# Reshaping a nanobody against a Myxococcus DsbA family protein

Our target is a DsbA family protein from Myxococcus, possibly a single domain of it: MSPRTKRYTRKDLRLEWRPLDWDPEGASRCAECGPRHTLYVDPPARRSDLWRWGLHDGVPSQGGRGWLVTSGFMAEAGTLLQAQGMAEEAVRTLAEGLLAALNGGAR

Our starting binder is a nanobody, numbered sequentially along its chain: DVQLQESGGGLVQAGGSLRLSCAASGSLSDFRIVGWWRQAPGKEREFVARILNDGSTYLADSVKGRFTISIDSAENTLALQMNRLKPEDTAVYYCFADDGNDYWGQGTQVTVSS

Modelled complex:
Amino acid sequence: MSPRTKRYTRKDLRLEWRPLDWDPEGASRCAECGPRHTLYVDPPARRSDLWRWGLHDGVPSQGGRGWLVTSGFMAEAGTLLQAQGMAEEAVRTLAEGLLAALNGGAR
Amino acid sequence: DVQLQESGGGLVQAGGSLRLSCAASGSLSDFRIVGWWRQAPGKEREFVARILNDGSTYLADSVKGRFTISIDSAENTLALQMNRLKPEDTAVYYCFADDGNDYWGQGTQVTVSS
């Protein structure tokens, strides 16, 4: 049992998630995260049983995902909801770290 | 560093047909999604069509029944057959691939005269 695994519920999510406009029947989801970034989760692919997440500099109305900022995989196999929750947490951690650095080298 | 190169664009009269092709430097089967977008002057890119590894397709409502998307596995090319073309189909057409990142060709111009 992993001590780092958090079970997410729908009410834990802060962003509005929806299917991709160019693949509405697929399992991938996206959520706009601020005025020009979008967060994505993609289902396990042929070489992994893990969901993937990615933060992109772009919004769906501009076409496609936009420029990749950072990405990763879930630490273990899970559900769409787990992937969405982990993706939001990863972005929160990134934002908090950057802000801390600007506020005096993480002090 | 995937490279995509479109070909087959040109000038055609309304009601006519064109076939676009896209060659890739890597195997098209390595992508989750491959497809086509288009961009008319002064507008944002518009989704046209995509095809998945299992052969399933999805086309925008504006082109359904007129456009067909396919992959030639032997030639490693993506194709867009465009029939019954209209002046509003005039745009730069972009080949794209998606494996979690976007990869885009440089575009090919399609001009449909009335």
């Amino acid at each position: 049992m992993s001590p780092r695994t958090k079970r997410y519920t729908r009410k834990d999510l802060r962003l509005e998630w929806r299917p991709l406009d160019w693949d509405p029947e697929g399992a991938s989801r996206c959520a706009e995260c601020g005025p020009r970034h979008t967060l994505y989760v993609d289902p396990p692919a042929r070489r992994s049983d893990l969901w993937r997440w990615g933060l992109h500099d772009g919004v769906p109305s501009q076409g496609g995902r936009g420029w990749l900022v950072t990405s990763g995989f879930m630490a273990e196999a899970g559900t769409l909801l787990q992937a969405q929750g982990m993706a939001e947490e990863a972005v929160r951690t990134l934002a908090e770290g950057l802000l801390a650095a600007l506020n005096g080298g993480a002090r | 560093d995937v490279q995509l190169q479109e070909s087959g664009g040109g000038l055609v009269q309304a009601g006519g047909s064109l076939r676009l092709s896209c060659a890739a430097s890597g195997s098209l089967s390595d992508f989750r999604i491959v497809g086509w977008w288009r961009q008319a002057p002064g507008k944002e890119r518009e989704f046209v069509a995509r095809i998945l590894n299992d052969g399933s397709t999805y086309l925008a409502d504006s082109v359904k029944g007129r456009f067909t998307i396919s992959i030639d596995s032997a030639e490693n090319t993506l194709a867009l057959q465009m029939n019954r073309l209209k002046p509003e189909d005039t745009a730069v057409y972009y080949c794209f691939a998606d494996d979690g990142n976007d990869y885009w060709g440089q575009g090919t111009q399609v001009t449909v005269s009335s």

The site is built mostly from two target loops, one carrying Trp22, Asp23 and Pro24, the other running from Gly63 through Arg65 to Gly66. Nearby strands contribute Asp42, Arg52, His56 and Leu68.

All the structures and shifts in binding we discuss come from computation, not experiment. Each mutant is made from the best design so far, the reference, and compared with it.

## I33V, G100W and D102S

Our first mutant combines I33V, G100W and D102S, and it underperforms badly in silico. No reliable binding mode emerges. In the starting binder, Ile33 rests against target Asp23, the Gly100 backbone hydrogen-bonds to target Arg52 and His56, and Asp102 bonds to the backbone of target Arg65 and Gly66. We cannot tell which disturbance matters.

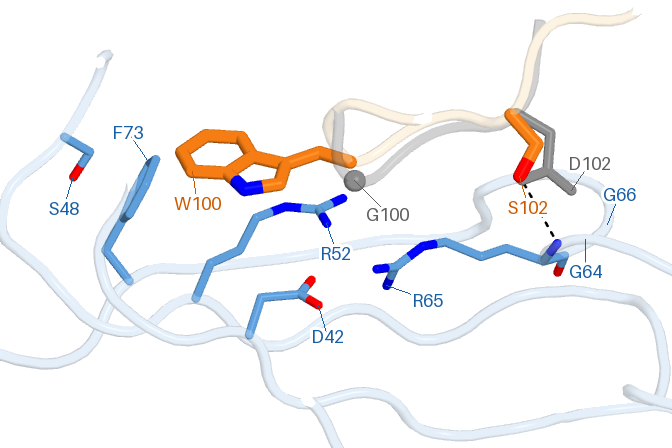
G100W and D102S near target Asp42, Arg52 and Arg65, with old side chains gray, new ones orange and target residues blue. Dashes in these pictures mark polar contacts in a single prediction; some don't hold up in repeat predictions, and the text doesn't count them.

## I33N and D98W

Pairing I33N with D98W is expected to hurt severely, leaving the placement uncertain. The binder's Asp98, in CDR3, hydrogen-bonds to target Trp22 and forms a salt bridge with target Arg65. Tryptophan cannot supply that charge, a plausible cost, though position 33 also turns polar.

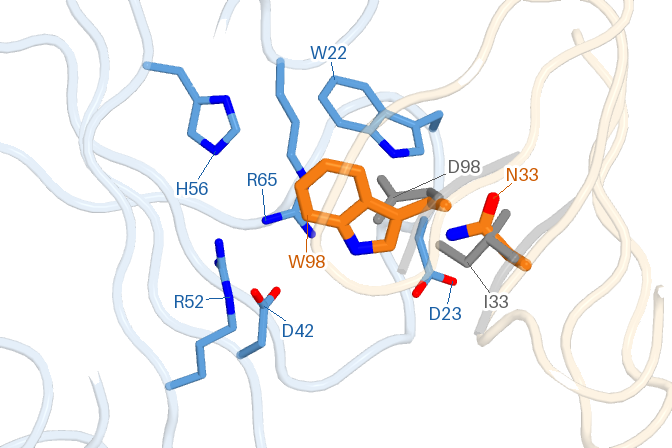
D98W and I33N, overlaid on the reference pose, with target Trp22, Asp23 and Arg65.

## Y58H, G100F and D102S

With Y58H, G100F and D102S, the mutant underperforms by a wide margin in silico. The binder's Tyr58, in CDR2, normally lies against target Trp22 and Pro24. Histidine offers less surface there, and serine shortens the reach at 102, but without a dependable model these remain guesses.

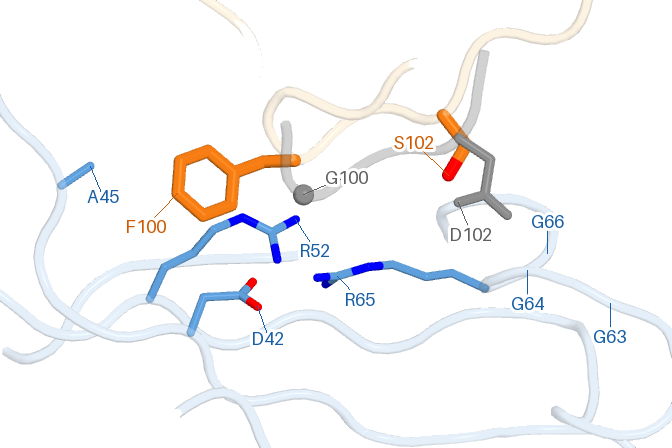
G100F and D102S, overlaid on the reference pose, with target Asp42, Arg52 and Arg65.

## D30F and G100F

Next come D30F and G100F, which together are expected to help. Phe30, in CDR1, only grazes target Arg47. Phe100 trades glycine's backbone hydrogen bonds for broad contact with target Asp42, Arg52, Trp53, Gly54 and Ser71. The ring probably fills space that glycine leaves empty, although the previous mutant shows that it guarantees nothing. This pair becomes our reference.

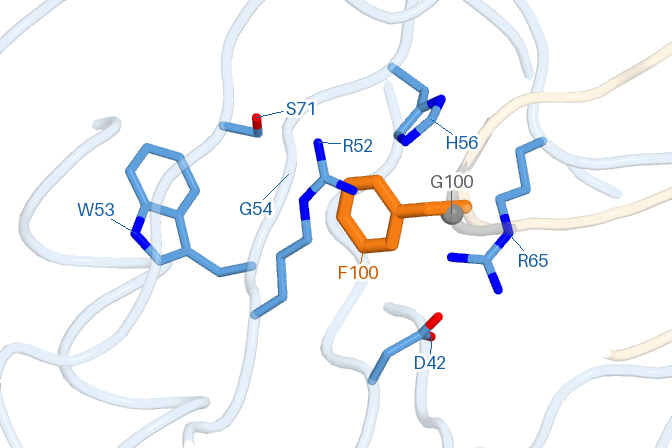
G100F among target Asp42, Arg52, Trp53, Gly54 and Ser71.

## D98Y and F100Y

Now introduce D98Y and F100Y, and the design is expected to suffer greatly. It has no trustworthy pose. Tyr98 removes the binder's charged partner for target Arg65, while Tyr100 adds a hydroxyl that the strand surface may not accommodate.

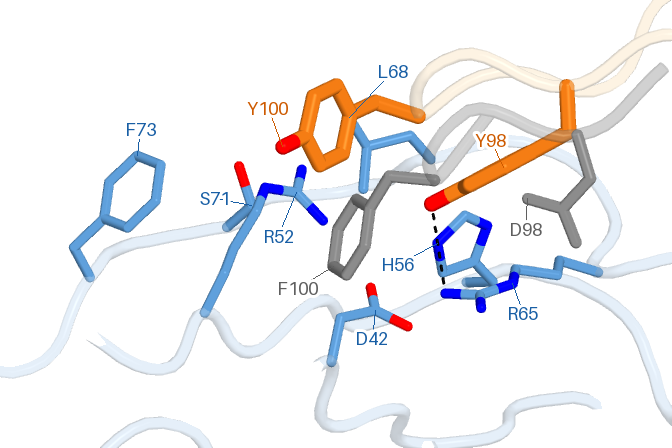
F100Y and D98Y with target Asp42, Arg52, Arg65 and Ser71.

## I33V and Y58I

The mutant with I33V and Y58I underperforms in silico. Val33 still touches target Trp22 and Asp23, and Ile58 keeps target Pro24 while reaching Glu25. So the contacts do not explain the decline; perhaps the smaller side chains fit less snugly.

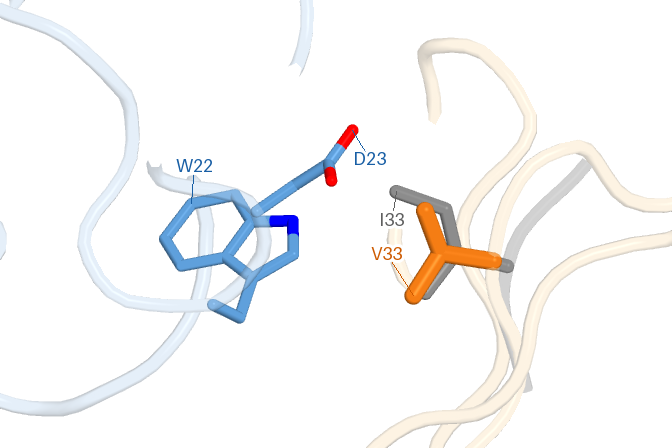
I33V beside target Trp22 and Asp23.

## I33Y, R50W and F96Y

Taken together, I33Y, R50W and F96Y are expected to hurt a great deal. Tyr33 gains a hydrogen bond to target Asp23, but the binder's Arg50 and Arg32 salt bridges to that residue vanish. Trp50 leans on target Trp22, which loses its contact with binder position 96 and its hydrogen bond to Asp98. Extra aromatic bulk seems a poor exchange for these pairings.

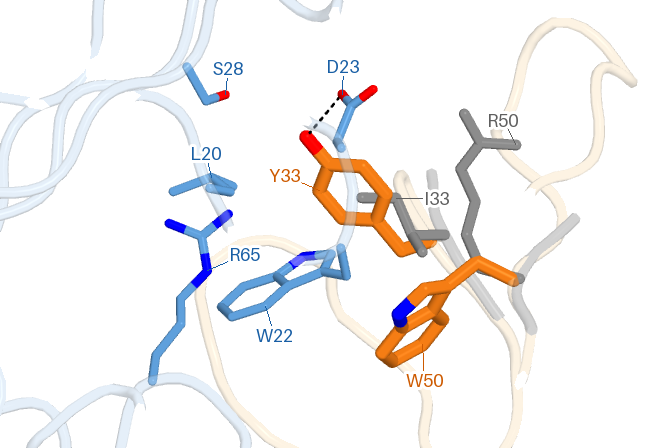
I33Y and R50W with target Leu20, Trp22 and Asp23.

## D99S, F100Y and D102K

Within CDR3, the combination D99S, F100Y and D102K underperforms heavily in silico. Its placement is unresolved. The binder's Asp99 has no stable contact to lose, but Lys102 would bring positive charge toward target Arg65. Repulsion is one possibility, and the Tyr100 hydroxyl is another.

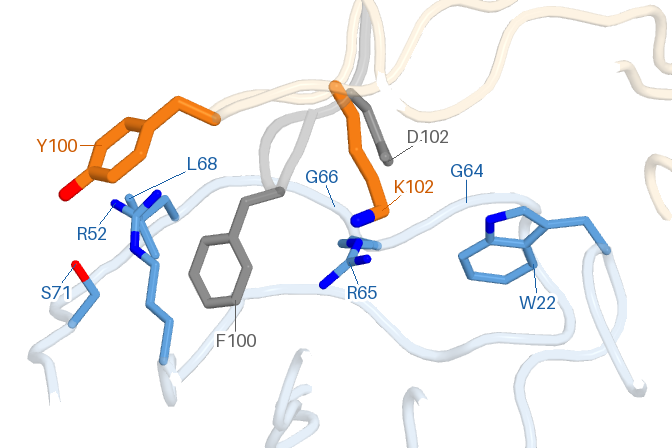
F100Y and D102K, overlaid on the reference pose, with target Arg52, Arg65 and Gly66.

## I33W, R50K and Y58F

What about I33W, R50K and Y58F? They are expected to hurt considerably, and no convincing complex forms. Lysine keeps the charge at binder position 50 but lacks arginine's flat, forked end for engaging target Asp23. Trp33 may also crowd that same target loop.

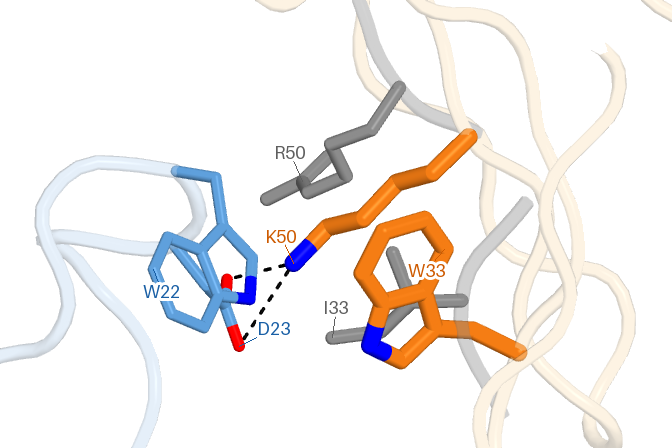
R50K and I33W beside target Trp22 and Asp23.

## F30D, F100W and N101R

A mutant carrying F30D, F100W and N101R underperforms in silico. Asp30 forms a salt bridge with target Arg46, but the binder's Arg32 loses its bridge to Asp23, and Arg101 finds no lasting partner. Trp100, despite its size, gives up target Trp53 and Gly54, suggesting that shape matters more here than bulk.

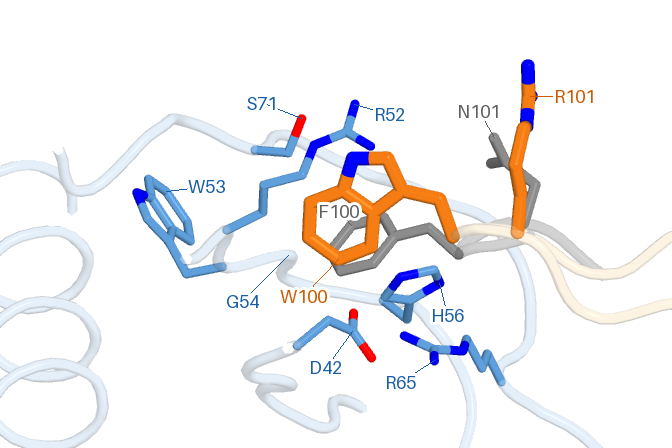
F100W and N101R with target Asp42, Arg52, Trp53 and Gly54.

## L52K, D54S and N101R

Turning to L52K, D54S and N101R, we get a mutant that outperforms the reference in silico. In CDR2, Leu52 only brushes target Asp23, whereas Lys52 forms a salt bridge with it. The binder's Arg32 leaves Asp23 and hydrogen-bonds to the target's Pro43 backbone. Arg101 settles against target Leu68, and Ser54 makes no stable contact. The new charge pair is an appealing explanation, though not isolated. We carry all three changes forward as the reference.

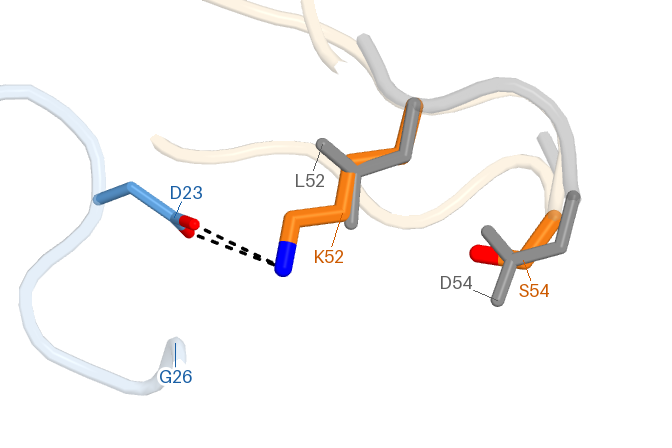
L52K and D54S near target Asp23 and Gly26.

## F30D and D102S

Combining F30D with D102S is expected to make little difference, so the reference stands. Neither residue at binder position 30 engages the target steadily, which suggests that the earlier gain owed more to Phe100. Ser102 loses target Gly64 and Gly66 but keeps the Arg65 backbone bond, apparently enough in this setting.

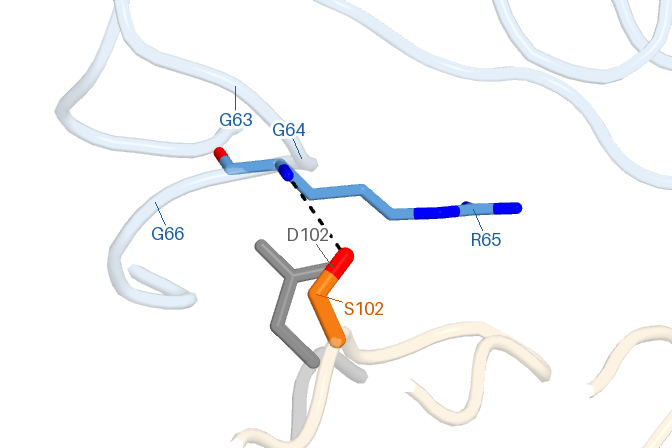
D102S against the target loop from Gly63 to Gly66.

## R32K, R50F and D98Q

The changes R32K, R50F and D98Q are expected to do serious harm, and yield no credible pose. Each alters a binder salt bridge: Arg32 with target Asp42, Arg50 with Asp23, and Asp98 with Arg65. Only Lys32 preserves its charge, so the network probably unravels.

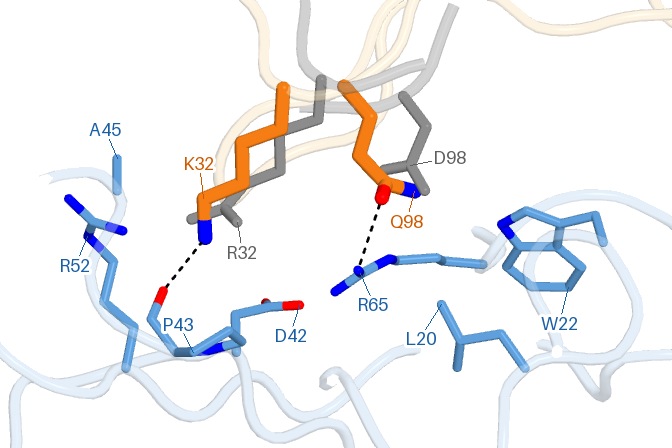
D98Q and R32K with target Trp22, Asp42, Pro43 and Arg65.

## R50I and D98G

With just R50I and D98G, the design underperforms drastically in silico. Again we cannot place it reliably. The binder's Arg50 and Asp98 each combine a salt bridge with a hydrogen bond to target Trp22, through its backbone in Arg50's case. Neither new side chain can do either job.

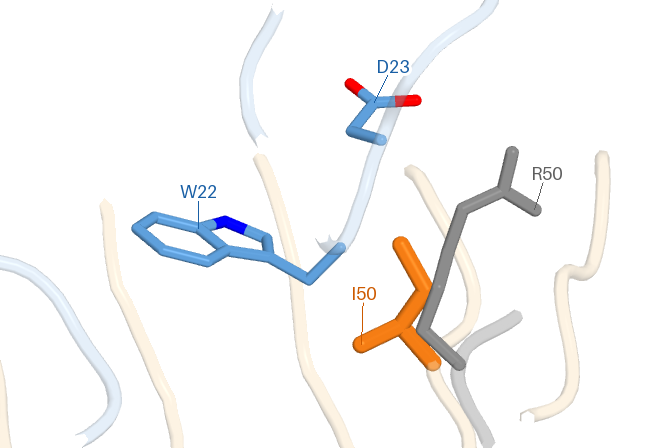
R50I beside target Trp22 and Asp23.

## K52L and F100G

Restoring two starting residues, through K52L and F100G, is expected to hurt. Leu52 gives up the salt bridge to target Asp23. Gly100 recovers its backbone bonds to target Arg52 and His56 but forfeits the ring's packing. This supports Lys52 and Phe100 as a pair, without separating them.

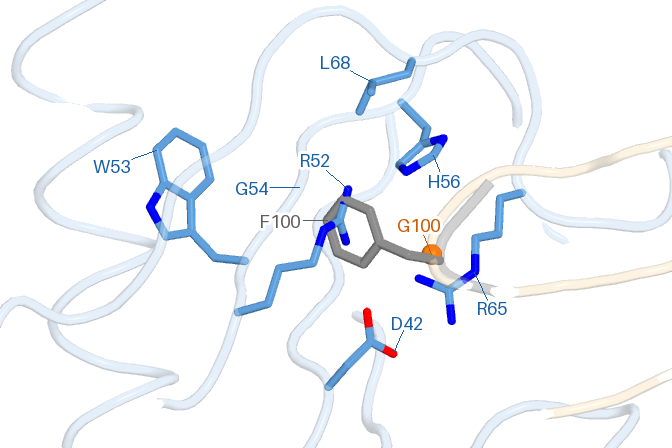
F100G with target Asp42, Arg52, Trp53 and His56.

## Y58H and F100R

Y58H together with F100R underperforms in silico. His58 retains target Pro24 but loses Trp22. Arg100 hydrogen-bonds to the target's Pro43 backbone, yet covers less of the strands than phenylalanine and sits close to target Arg52. Reduced packing and like-charge repulsion may both contribute.

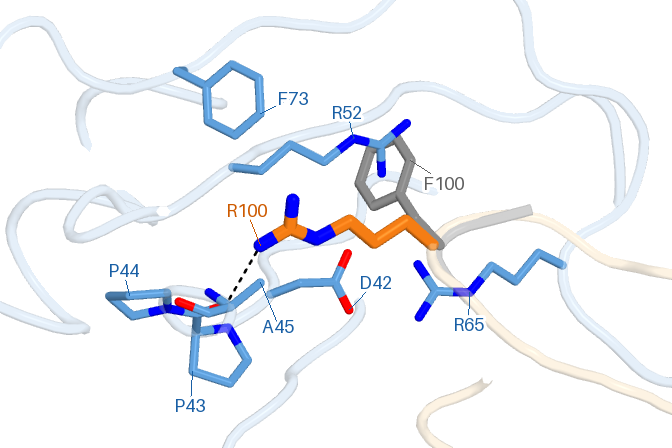
F100R near target Asp42, Pro43 and Arg52.

## Y58F, D98S and R101H

Here Y58F, D98S and R101H are expected to hurt substantially. Phe58 and His101 keep their predecessors' target partners. Ser98, however, scarcely reaches target Arg65 and lets go of Trp22, which also loses contacts with the binder's Ile33, Arg50 and Phe96. That makes the missing aspartate the likeliest cause.

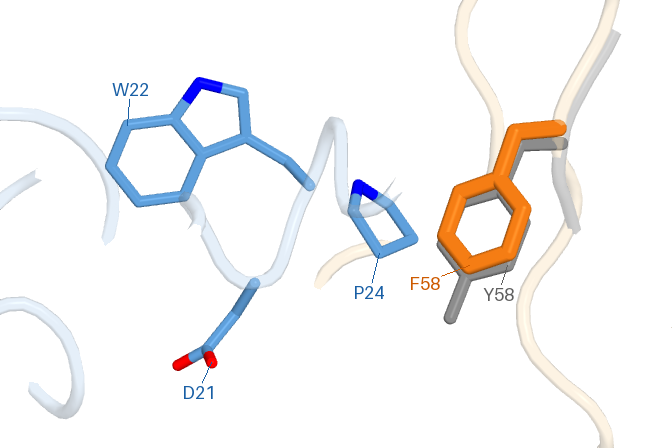
Y58F with target Asp21, Trp22 and Pro24.

## R32T, F100L and D102T

The mutant bearing R32T, F100L and D102T underperforms in silico. Thr32 loses target Asp42 and Pro43. Leu100 keeps target Asp42 and Arg52 and bonds through its backbone to His56, but covers less ground than the ring. Thr102 retains the target's Arg65 backbone much as serine does, so the first two changes look more costly.

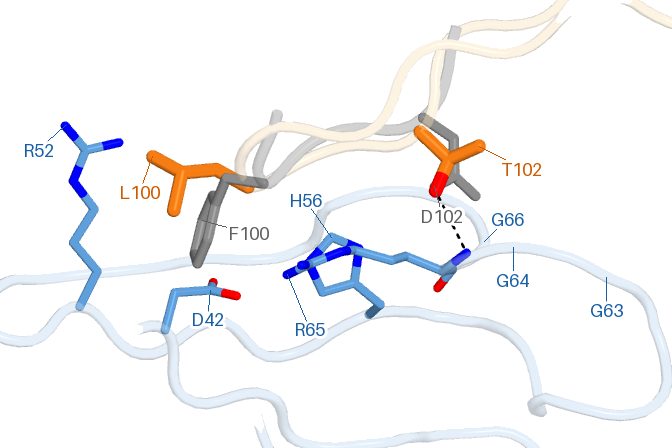
F100L and D102T with target Asp42, Arg52, His56 and Arg65.

## R50L and R101K

R50L with R101K is expected to hurt sharply. Lys101 still rests on target Leu68. Leu50 touches target Trp22 but loses both the backbone hydrogen bond and the Asp23 salt bridge, while the binder's Ile33 and Phe47 slip off Trp22. Hydrophobic contact seems unable to replace arginine's polar grip.

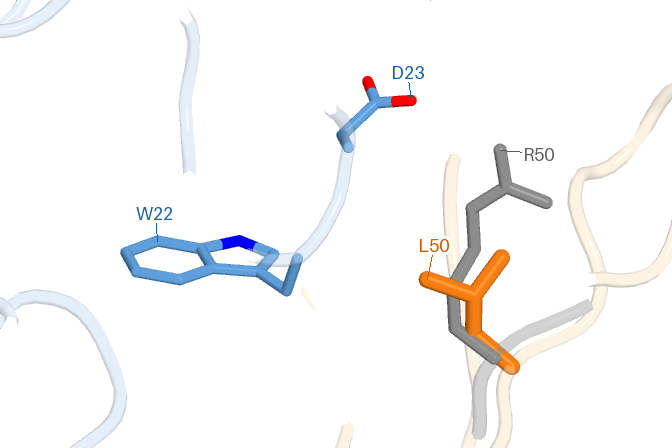
R50L beside target Trp22 and Asp23.

## What this target wants

The best design carries D30F, L52K, D54S, G100F and N101R: DVQLQESGGGLVQAGGSLRLSCAASGSLSFFRIVGWWRQAPGKEREFVARIKNSGSTYLADSVKGRFTISIDSAENTLALQMNRLKPEDTAVYYCFADDFRDYWGQGTQVTVSS

It outperforms the starting nanobody in silico, with moderate confidence in the predicted interface.

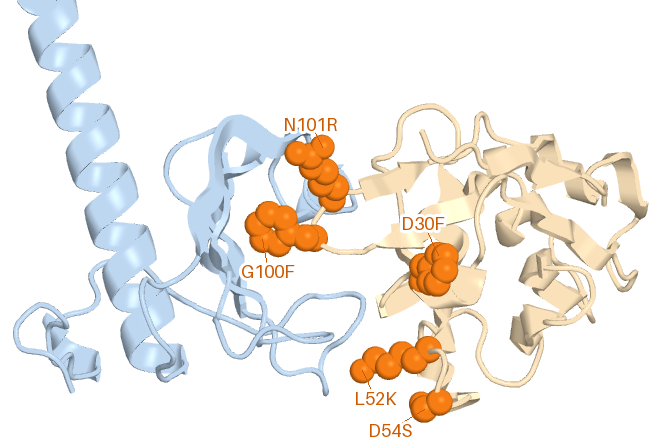
The final complex, with the target pale blue, the binder pale orange and side chains that differ from the start as orange spheres.

The predictions favor surrounding target Trp22 with the binder's hydrophobic Ile33, Trp37, Phe47, Tyr58 and Phe96, and anchoring that patch with complementary charges. Binder position 50 wants arginine for target Asp23, and position 98 wants aspartate for target Arg65. Every mutant replacing either fares far worse in silico, though always with other changes present. Lys52 adds a second partner for target Asp23, and Arg32 pairs with target Asp42.

At binder position 100, the models prefer phenylalanine, a flat, uncharged ring against the target's strands. Position 102 seems to need a small hydrogen-bonding side chain for the target's Arg65 backbone, while positions 30 and 54 make no steady contact.

The predictions argue against trading the central salt bridges for bulk, putting large rings at binder position 33, or placing positive charge at 100 or 102, beside the target's arginines.